Changes to a minibinder against a coral laminin G-like domain

The starting design is an 86-residue minibinder with no reliably predicted position on its target, the laminin G-like domain of an EGF and laminin G domain-containing protein from Acropora millepora. All structures and binding outcomes here are computed, not measured.

Target: SASRQFTGEGYLEYRTTSGNIIDSDKDELRVEFSTVQPSGLLFYARNSGGPFADYVALELVGGRLRFSIRYGRSSHSTENLHETLLGKNLNDAKSHSVEILHDKDVTTIYLDKTSDQEKAEHSFKTKYTKLDIDVAMYVGGAFDFKALLSVKSNALFMGCIFQAEFKKILPGPEKVIDFLKDDKVTTYPRTMNQKC

Starting design: EEKEYVKALEKMNITKEDIEKIIKEAGEDFDVVVLAEAEVDGKTYWLVAKNDFPDGEPEYLLMDEDGNVLQEFKLEGNKLIPIPLN

Predicted starting complex, target first:
Amino acid sequence: SASRQFTGEGYLEYRTTSGNIIDSDKDELRVEFSTVQPSGLLFYARNSGGPFADYVALELVGGRLRFSIRYGRSSHSTENLHETLLGKNLNDAKSHSVEILHDKDVTTIYLDKTSDQEKAEHSFKTKYTKLDIDVAMYVGGAFDFKALLSVKSNALFMGCIFQAEFKKILPGPEKVIDFLKDDKVTTYPRTMNQKC
Amino acid sequence: EEKEYVKALEKMNITKEDIEKIIKEAGEDFDVVVLAEAEVDGKTYWLVAKNDFPDGEPEYLLMDEDGNVLQEFKLEGNKLIPIPLN
């Protein structure tokens, strides 16, 4: 199976410009990782619209999983913004899995698949809960963290990623982006190609 | 690029008092708040305050329509002073 070693100096990019725009009412994000570092960016969906852009961010901050998402037209309001912190000491060199299920106004997050599984669920009250991704999706980092809304880790991920998959389910047809295998995914730097 | 942001800032004509009022109205929980907006040569630019964790002091950023940060500032006295991007 696929895996990728992240050095703390690199990241993966899937561009969603031109004919690759993602427009989703229902989707799933799955990330499996191991690390000894307390902070690092795991996933980010970047959109146009400047300060009014939608975003999705998944990161480690102080050994805890931080998820943040905004569906919104206004940076002055927190109605369309949600932040969740899950787990502790996730930088323990063990494998941890994250599953984020977006189904219209409900977002559900599962951390790990064992008896110690943690779950969080949020229902947005806004009418707008469609995820639009029209610039790029990133795994493991980005070039300029100041350009990324909501990101608190401010660190490129260092460790292993064993799964990184975004699956758009509705509207059909389904589209699956496997960040470890898809030929449209760009690795920066190109030499960051080692398996774990 | 750098020249474009100078024109945008001139059009925004924003003061320290304007910034402080907008941030106060946004409260403690804001992620990003727009301080000013200007159009230069058909392109829109925004000056924003980004609420930075953990120290809690805002970062002042000039952003374009694609979400790029074109310039960062610090607020000293009554003026936004450019600082180098990383």

Each trial alters the reference, the best design so far, and is compared with it. Residues are the binder's unless marked as the target's.

1. Two loop residues have no defined contacts yet. Is F53Y with D66P affinity-enhancing, affinity-reducing or affinity-neutral? Strongly affinity-enhancing, by prediction, and this becomes the reference. Y53 hydrogen-bonds to target N154, and the P66 backbone to target R46. Proline may stiffen its loop into a useful shape, though the two contributions cannot be separated.

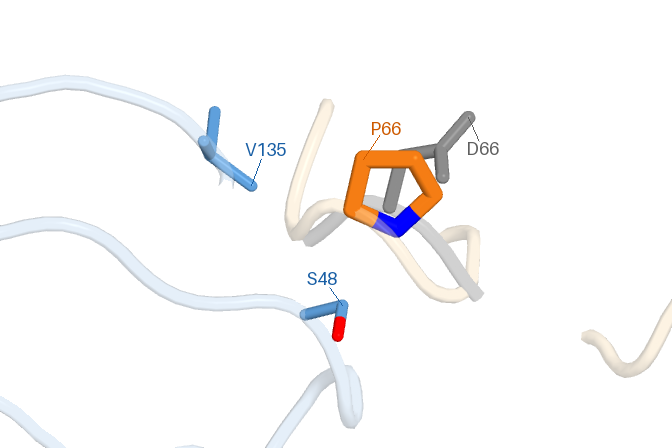
D66P near target S48 and V135, with the old side chain gray, the new one orange and target residues blue. In every panel, a dashed line is a polar contact in that particular model; some don't hold up in repeat predictions, and the text doesn't count them.

2. V32, in strand 1, grazes target P51 and L149, while loop residue E65 hydrogen-bonds, backbone to backbone, with target G49 and G50. V32I with E65K: good or bad for binding? Bad; predicted binding drops sharply, leaving no dependable pose. Extra bulk or the reversed charge may disturb the fit against the target's loop.

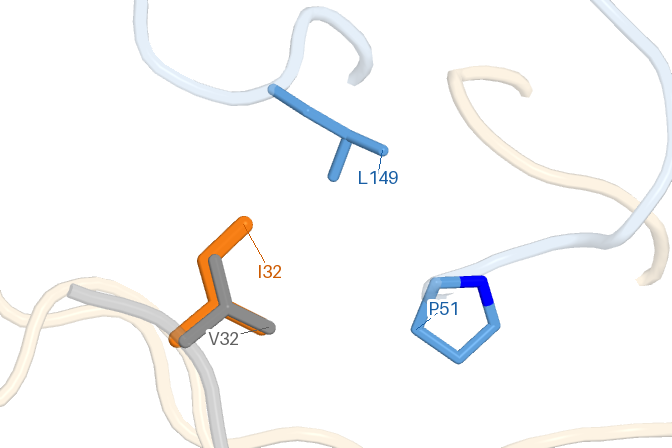
V32I, overlaid on the earlier design's pose, with target P51 and L149.

3. In strand 2, W46 lies against target G49, G50, P51 and F52, and V48 against target P51. With W46Q and V48L, is binding tightened or loosened? Greatly loosened, by the look of the model, which cannot place the binder. Glutamine probably cannot replace tryptophan's broad nonpolar face, and leucine may crowd the target's proline.

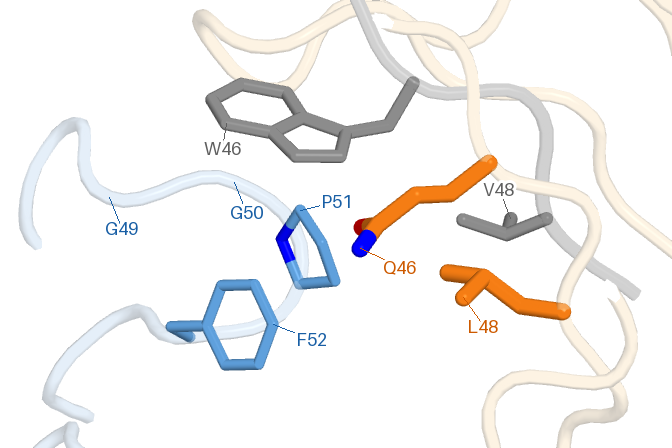
W46Q and V48L with target G49, G50, P51 and F52.

4. Loop residue D31 forms a salt bridge with target K152, and V48 rests on target P51. Is binding preserved, improved or reduced following D31G and V48A? Much reduced, in the prediction, with no settled pose. Both side chains shrink, presumably giving up a charge pair and nonpolar packing together.

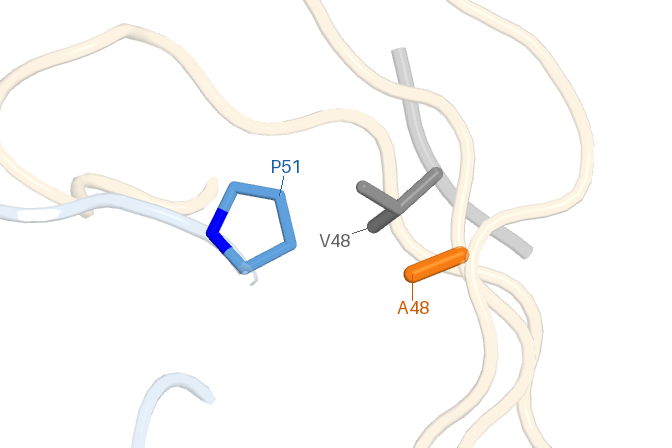
V48A with target P51.

5. L61, in strand 3, brushes target K146, and loop residue D64 just reaches target G50. Does the L61F, D64P variant hold on more tightly? Seemingly not; its modelled grip loosens greatly and its placement becomes uncertain. Such light contacts explain little, but the ring may be too bulky, or proline may distort the backbone beside E65.

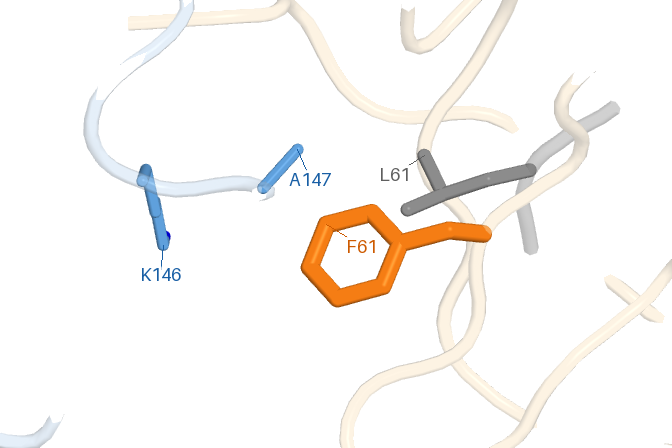
L61F with target K146 and A147.

6. V34, in strand 1, nestles against target P51 and F52, while E65 pairs with the target's backbone. Does V34W with E65L enhance affinity, reduce it or leave it alone? It reduces predicted affinity severely, and no clear pose emerges. Tryptophan may overfill valine's space, or leucine may unsettle a loop that favors a polar residue.

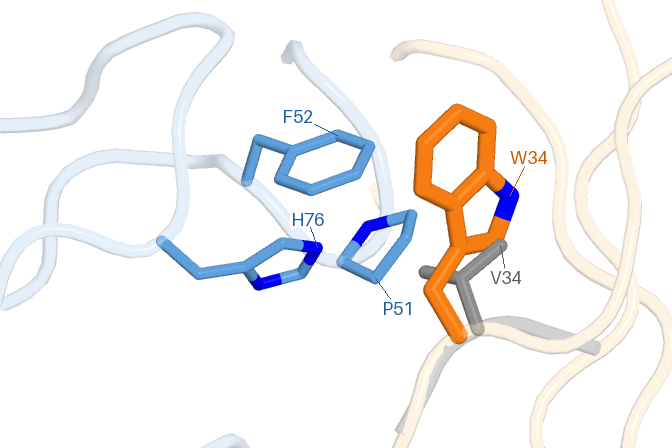
V34W, overlaid on the earlier design's pose, with target P51, F52 and H76.

7. Loop residue D55 has no lasting target contact, whereas the P66 backbone bonds to target R46. D55N with P66D: good or bad for binding? Bad; computed binding falls steeply and the pose is lost. Restoring the starting aspartate may make the loop too flexible, although D55N could share responsibility.

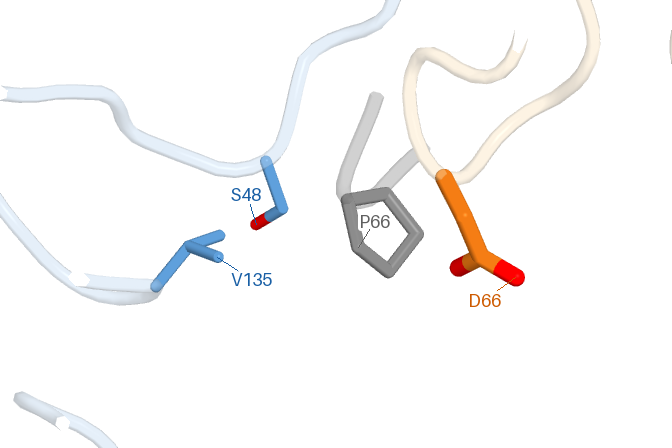
P66D with target S48 and V135.

8. V34 and W46 both press on target P51 and F52, with W46 also covering target G49 and G50. With V34Y and W46L, is binding tightened or loosened? Far looser, the prediction suggests, with no trustworthy placement. Moving the aromatic ring from one position to the other probably spoils a fit that depends on shape as well as hydrophobicity.

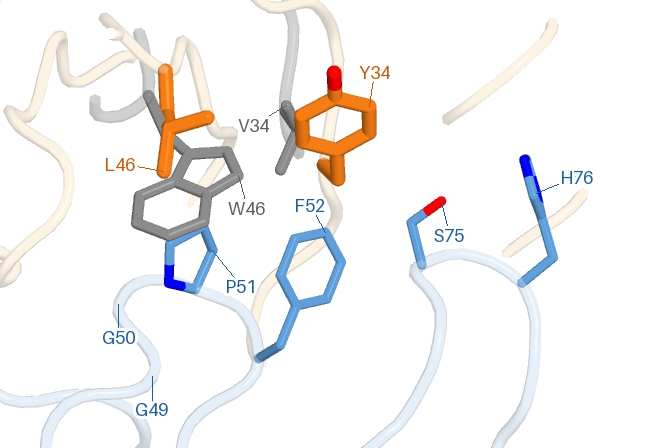
W46L and V34Y with target G49 to F52, S75 and H76.

9. Loop residue D52 skims target V151 and N154, and E59, in strand 3, forms a salt bridge with target K146. Is binding preserved, improved or reduced following D52K and E59R? Predicted binding is heavily reduced, and the pose is unresolved. Turning two negative side chains positive plausibly repels a site carrying target K146 and K152.

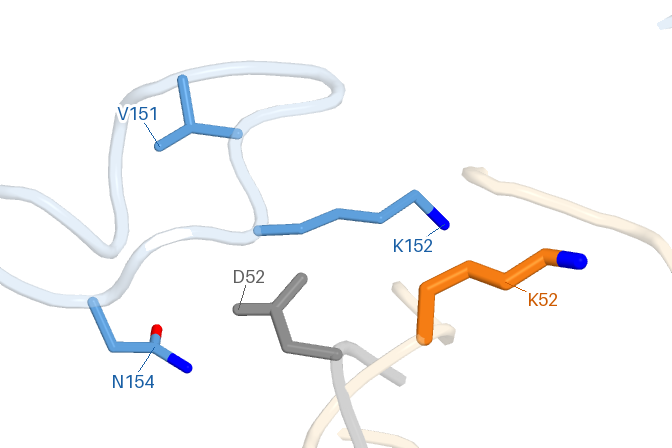
D52K with target V151, K152 and N154.

10. V34 sits against target P51 and F52, and D64 lightly meets target G50. Does the V34L, D64S variant hold on more tightly? Seemingly not; its predicted grip is far weaker, and the binder shifts. L34 only grazes target F52, and S64 has no steady partner. W46 leaves target F52, and K50 loses hydrogen bonds to the backbone of target F145 and K146. New contacts, D31 with target R70 and L81 and M63 with target L149, do not compensate. The longer leucine may push the sheet out of place.

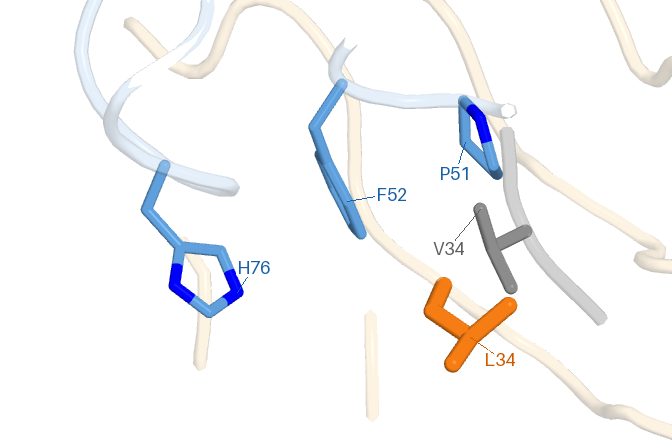
V34L with target P51, F52 and H76.

11. D31 pairs with the charge of target K152, and loop residue G67 brushes target R46, G50 and A147. Is D31E with G67D affinity-enhancing, affinity-reducing or affinity-neutral? Strongly affinity-reducing, as computed, with no reliable pose. Since glutamate keeps the charge, the likelier cause is a side chain where glycine allowed a close approach or tight turn.

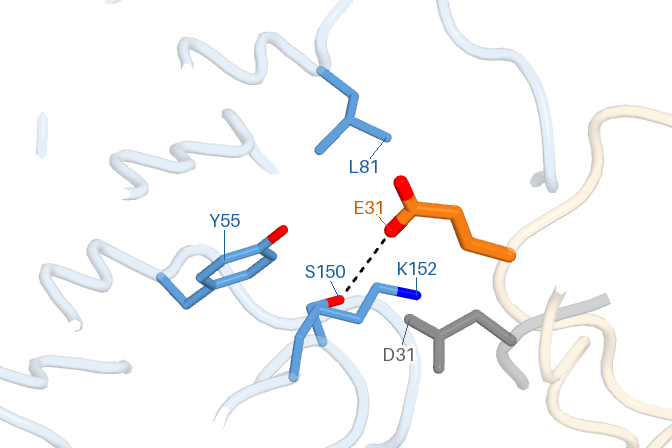
D31E with target Y55, L81, S150 and K152.

12. D31 has its salt bridge to target K152, and Y53 its hydrogen bond to target N154. D31E with Y53F: good or bad for binding? Neither, really; predicted binding holds about steady, and the reference stays. E31 keeps the bridge and lies along target K152, while F53 makes no stable contact. The tyrosine hydroxyl thus looks dispensable, pointing toward D66P in trial 1, and the tolerated glutamate points toward G67D in trial 11.

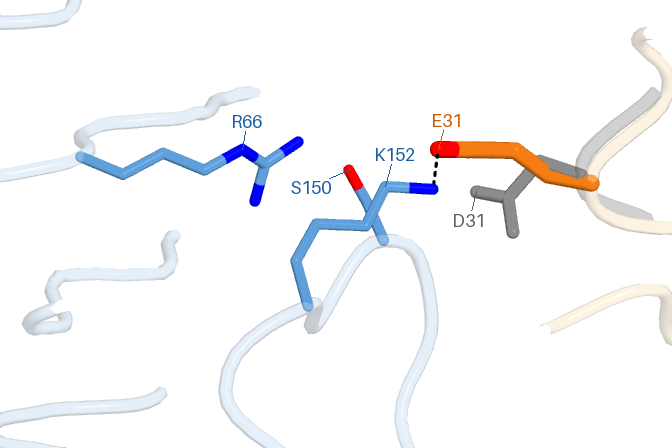
D31E with target R66, S150 and K152.

13. Neither L9, in helix 1, nor L62, in strand 3, steadily touches the target. With L9F and L62I, is binding tightened or loosened? Tightened, by the look of the model, and this becomes the reference. Neither new residue makes steady contact either. Elsewhere, D31 gains packing on target S150 and the N51 backbone bonds to target K152, while E72 stops packing on target K146. The effect is presumably indirect, perhaps through the binder's internal packing.

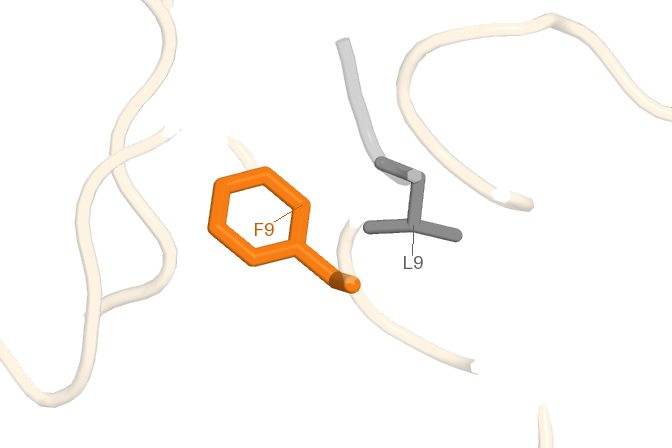
L9F, with no target residue near enough to draw.

14. D64 grazes target G50, while E65 rests on target G49 and pairs its backbone with both glycines. Is binding preserved, improved or reduced following D64E and E65V? Greatly reduced, by prediction, and the binder cannot be placed. Branched valine may disfavor the backbone shape these bonds need, though D64E could also disturb the loop.

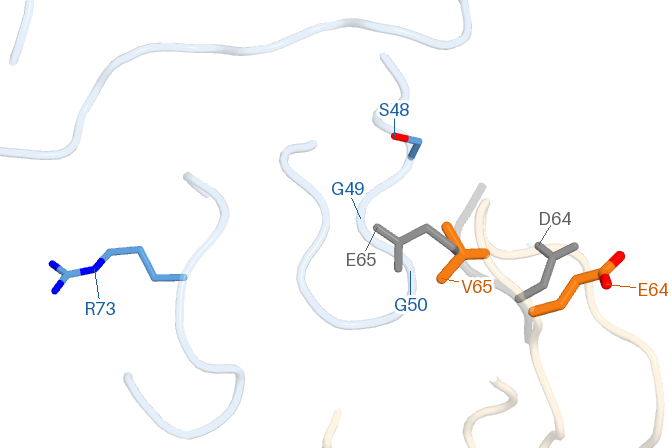
E65V and D64E with target S48, G49, G50 and R73.

15. V48 contacts target P51, and the G67 backbone now hydrogen-bonds to target R46. Does the V48Y, G67Q variant hold on more tightly? Seemingly not; its computed grip loosens greatly. Y48 only skims target K146. Yet Q67 hydrogen-bonds to target Y44 and the backbone of target N47, and lies against target R46 and L149. D31 also gains a hydrogen bond to target S150, and M63 packing on target A147. Losing valine's fit on the target's proline may outweigh all these additions.

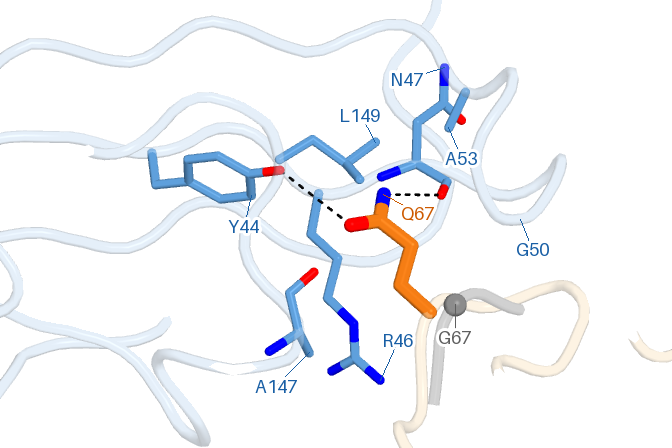
G67Q with target residues including Y44, R46, N47 and L149.

16. D18, in helix 2, has no regular target contact, and E59 forms a salt bridge with target K146. Is D18E with E59V affinity-enhancing, affinity-reducing or affinity-neutral? Affinity-enhancing, in the prediction, and both changes are kept. V59 packs against target K146, and Y53 against target K152. Lost are the D31 salt bridge and N51 hydrogen bond to target K152, and the K50 bond to the backbone of target K146. Packing along the lysines' nonpolar stems may repay these losses, although D18E could contribute.

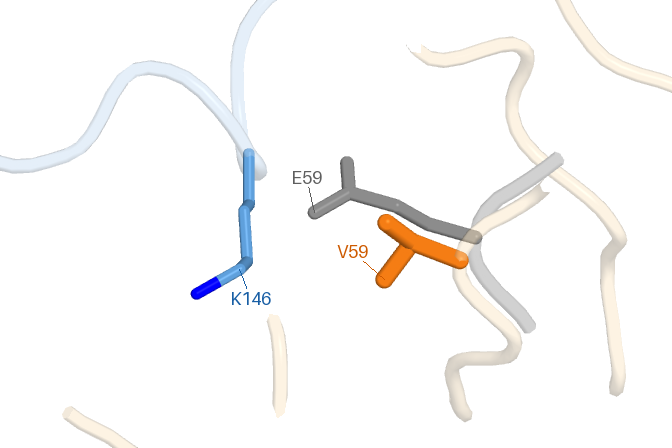
E59V with target K146.

The best design comes from trial 16. It carries L9F, D18E, F53Y, E59V, L62I and D66P, has a confidently modelled interface and is predicted to bind far better than the start.

Final design: EEKEYVKAFEKMNITKEEIEKIIKEAGEDFDVVVLAEAEVDGKTYWLVAKNDYPDGEPVYLIMDEPGNVLQEFKLEGNKLIPIPLN

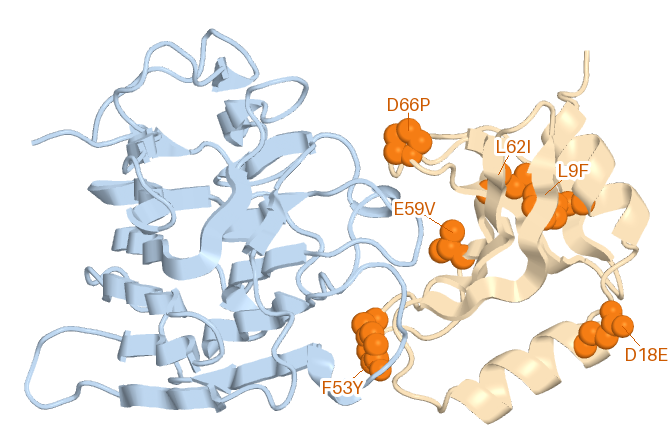
The final complex, with the target pale blue, the binder pale orange and side chains differing from the start as orange spheres.

The predictions favor a closely fitted nonpolar patch over target G50, P51 and F52: small valines at binder positions 34 and 48, a broad tryptophan at 46, and M63 alongside. They also favor a loop of E65, P66 and G67 that offers its backbone to target R46, G49 and G50. Target K146 is surrounded by K50, V59, L61, V69 and E72, the last supplying a salt bridge. Y53 lays its aromatic side chain against target K152, while D31 and K50 hydrogen-bond to the backbone of target S150 and L148, respectively.

Because changes came in pairs, single-position rules remain inferences. Still, the predictions disfavor resizing the nonpolar patch, altering binder loop 64 to 67 once its proline is in place, and adding positive charge near the target's lysines. A snug fit appears to matter more than extra hydrogen bonds or any one salt bridge.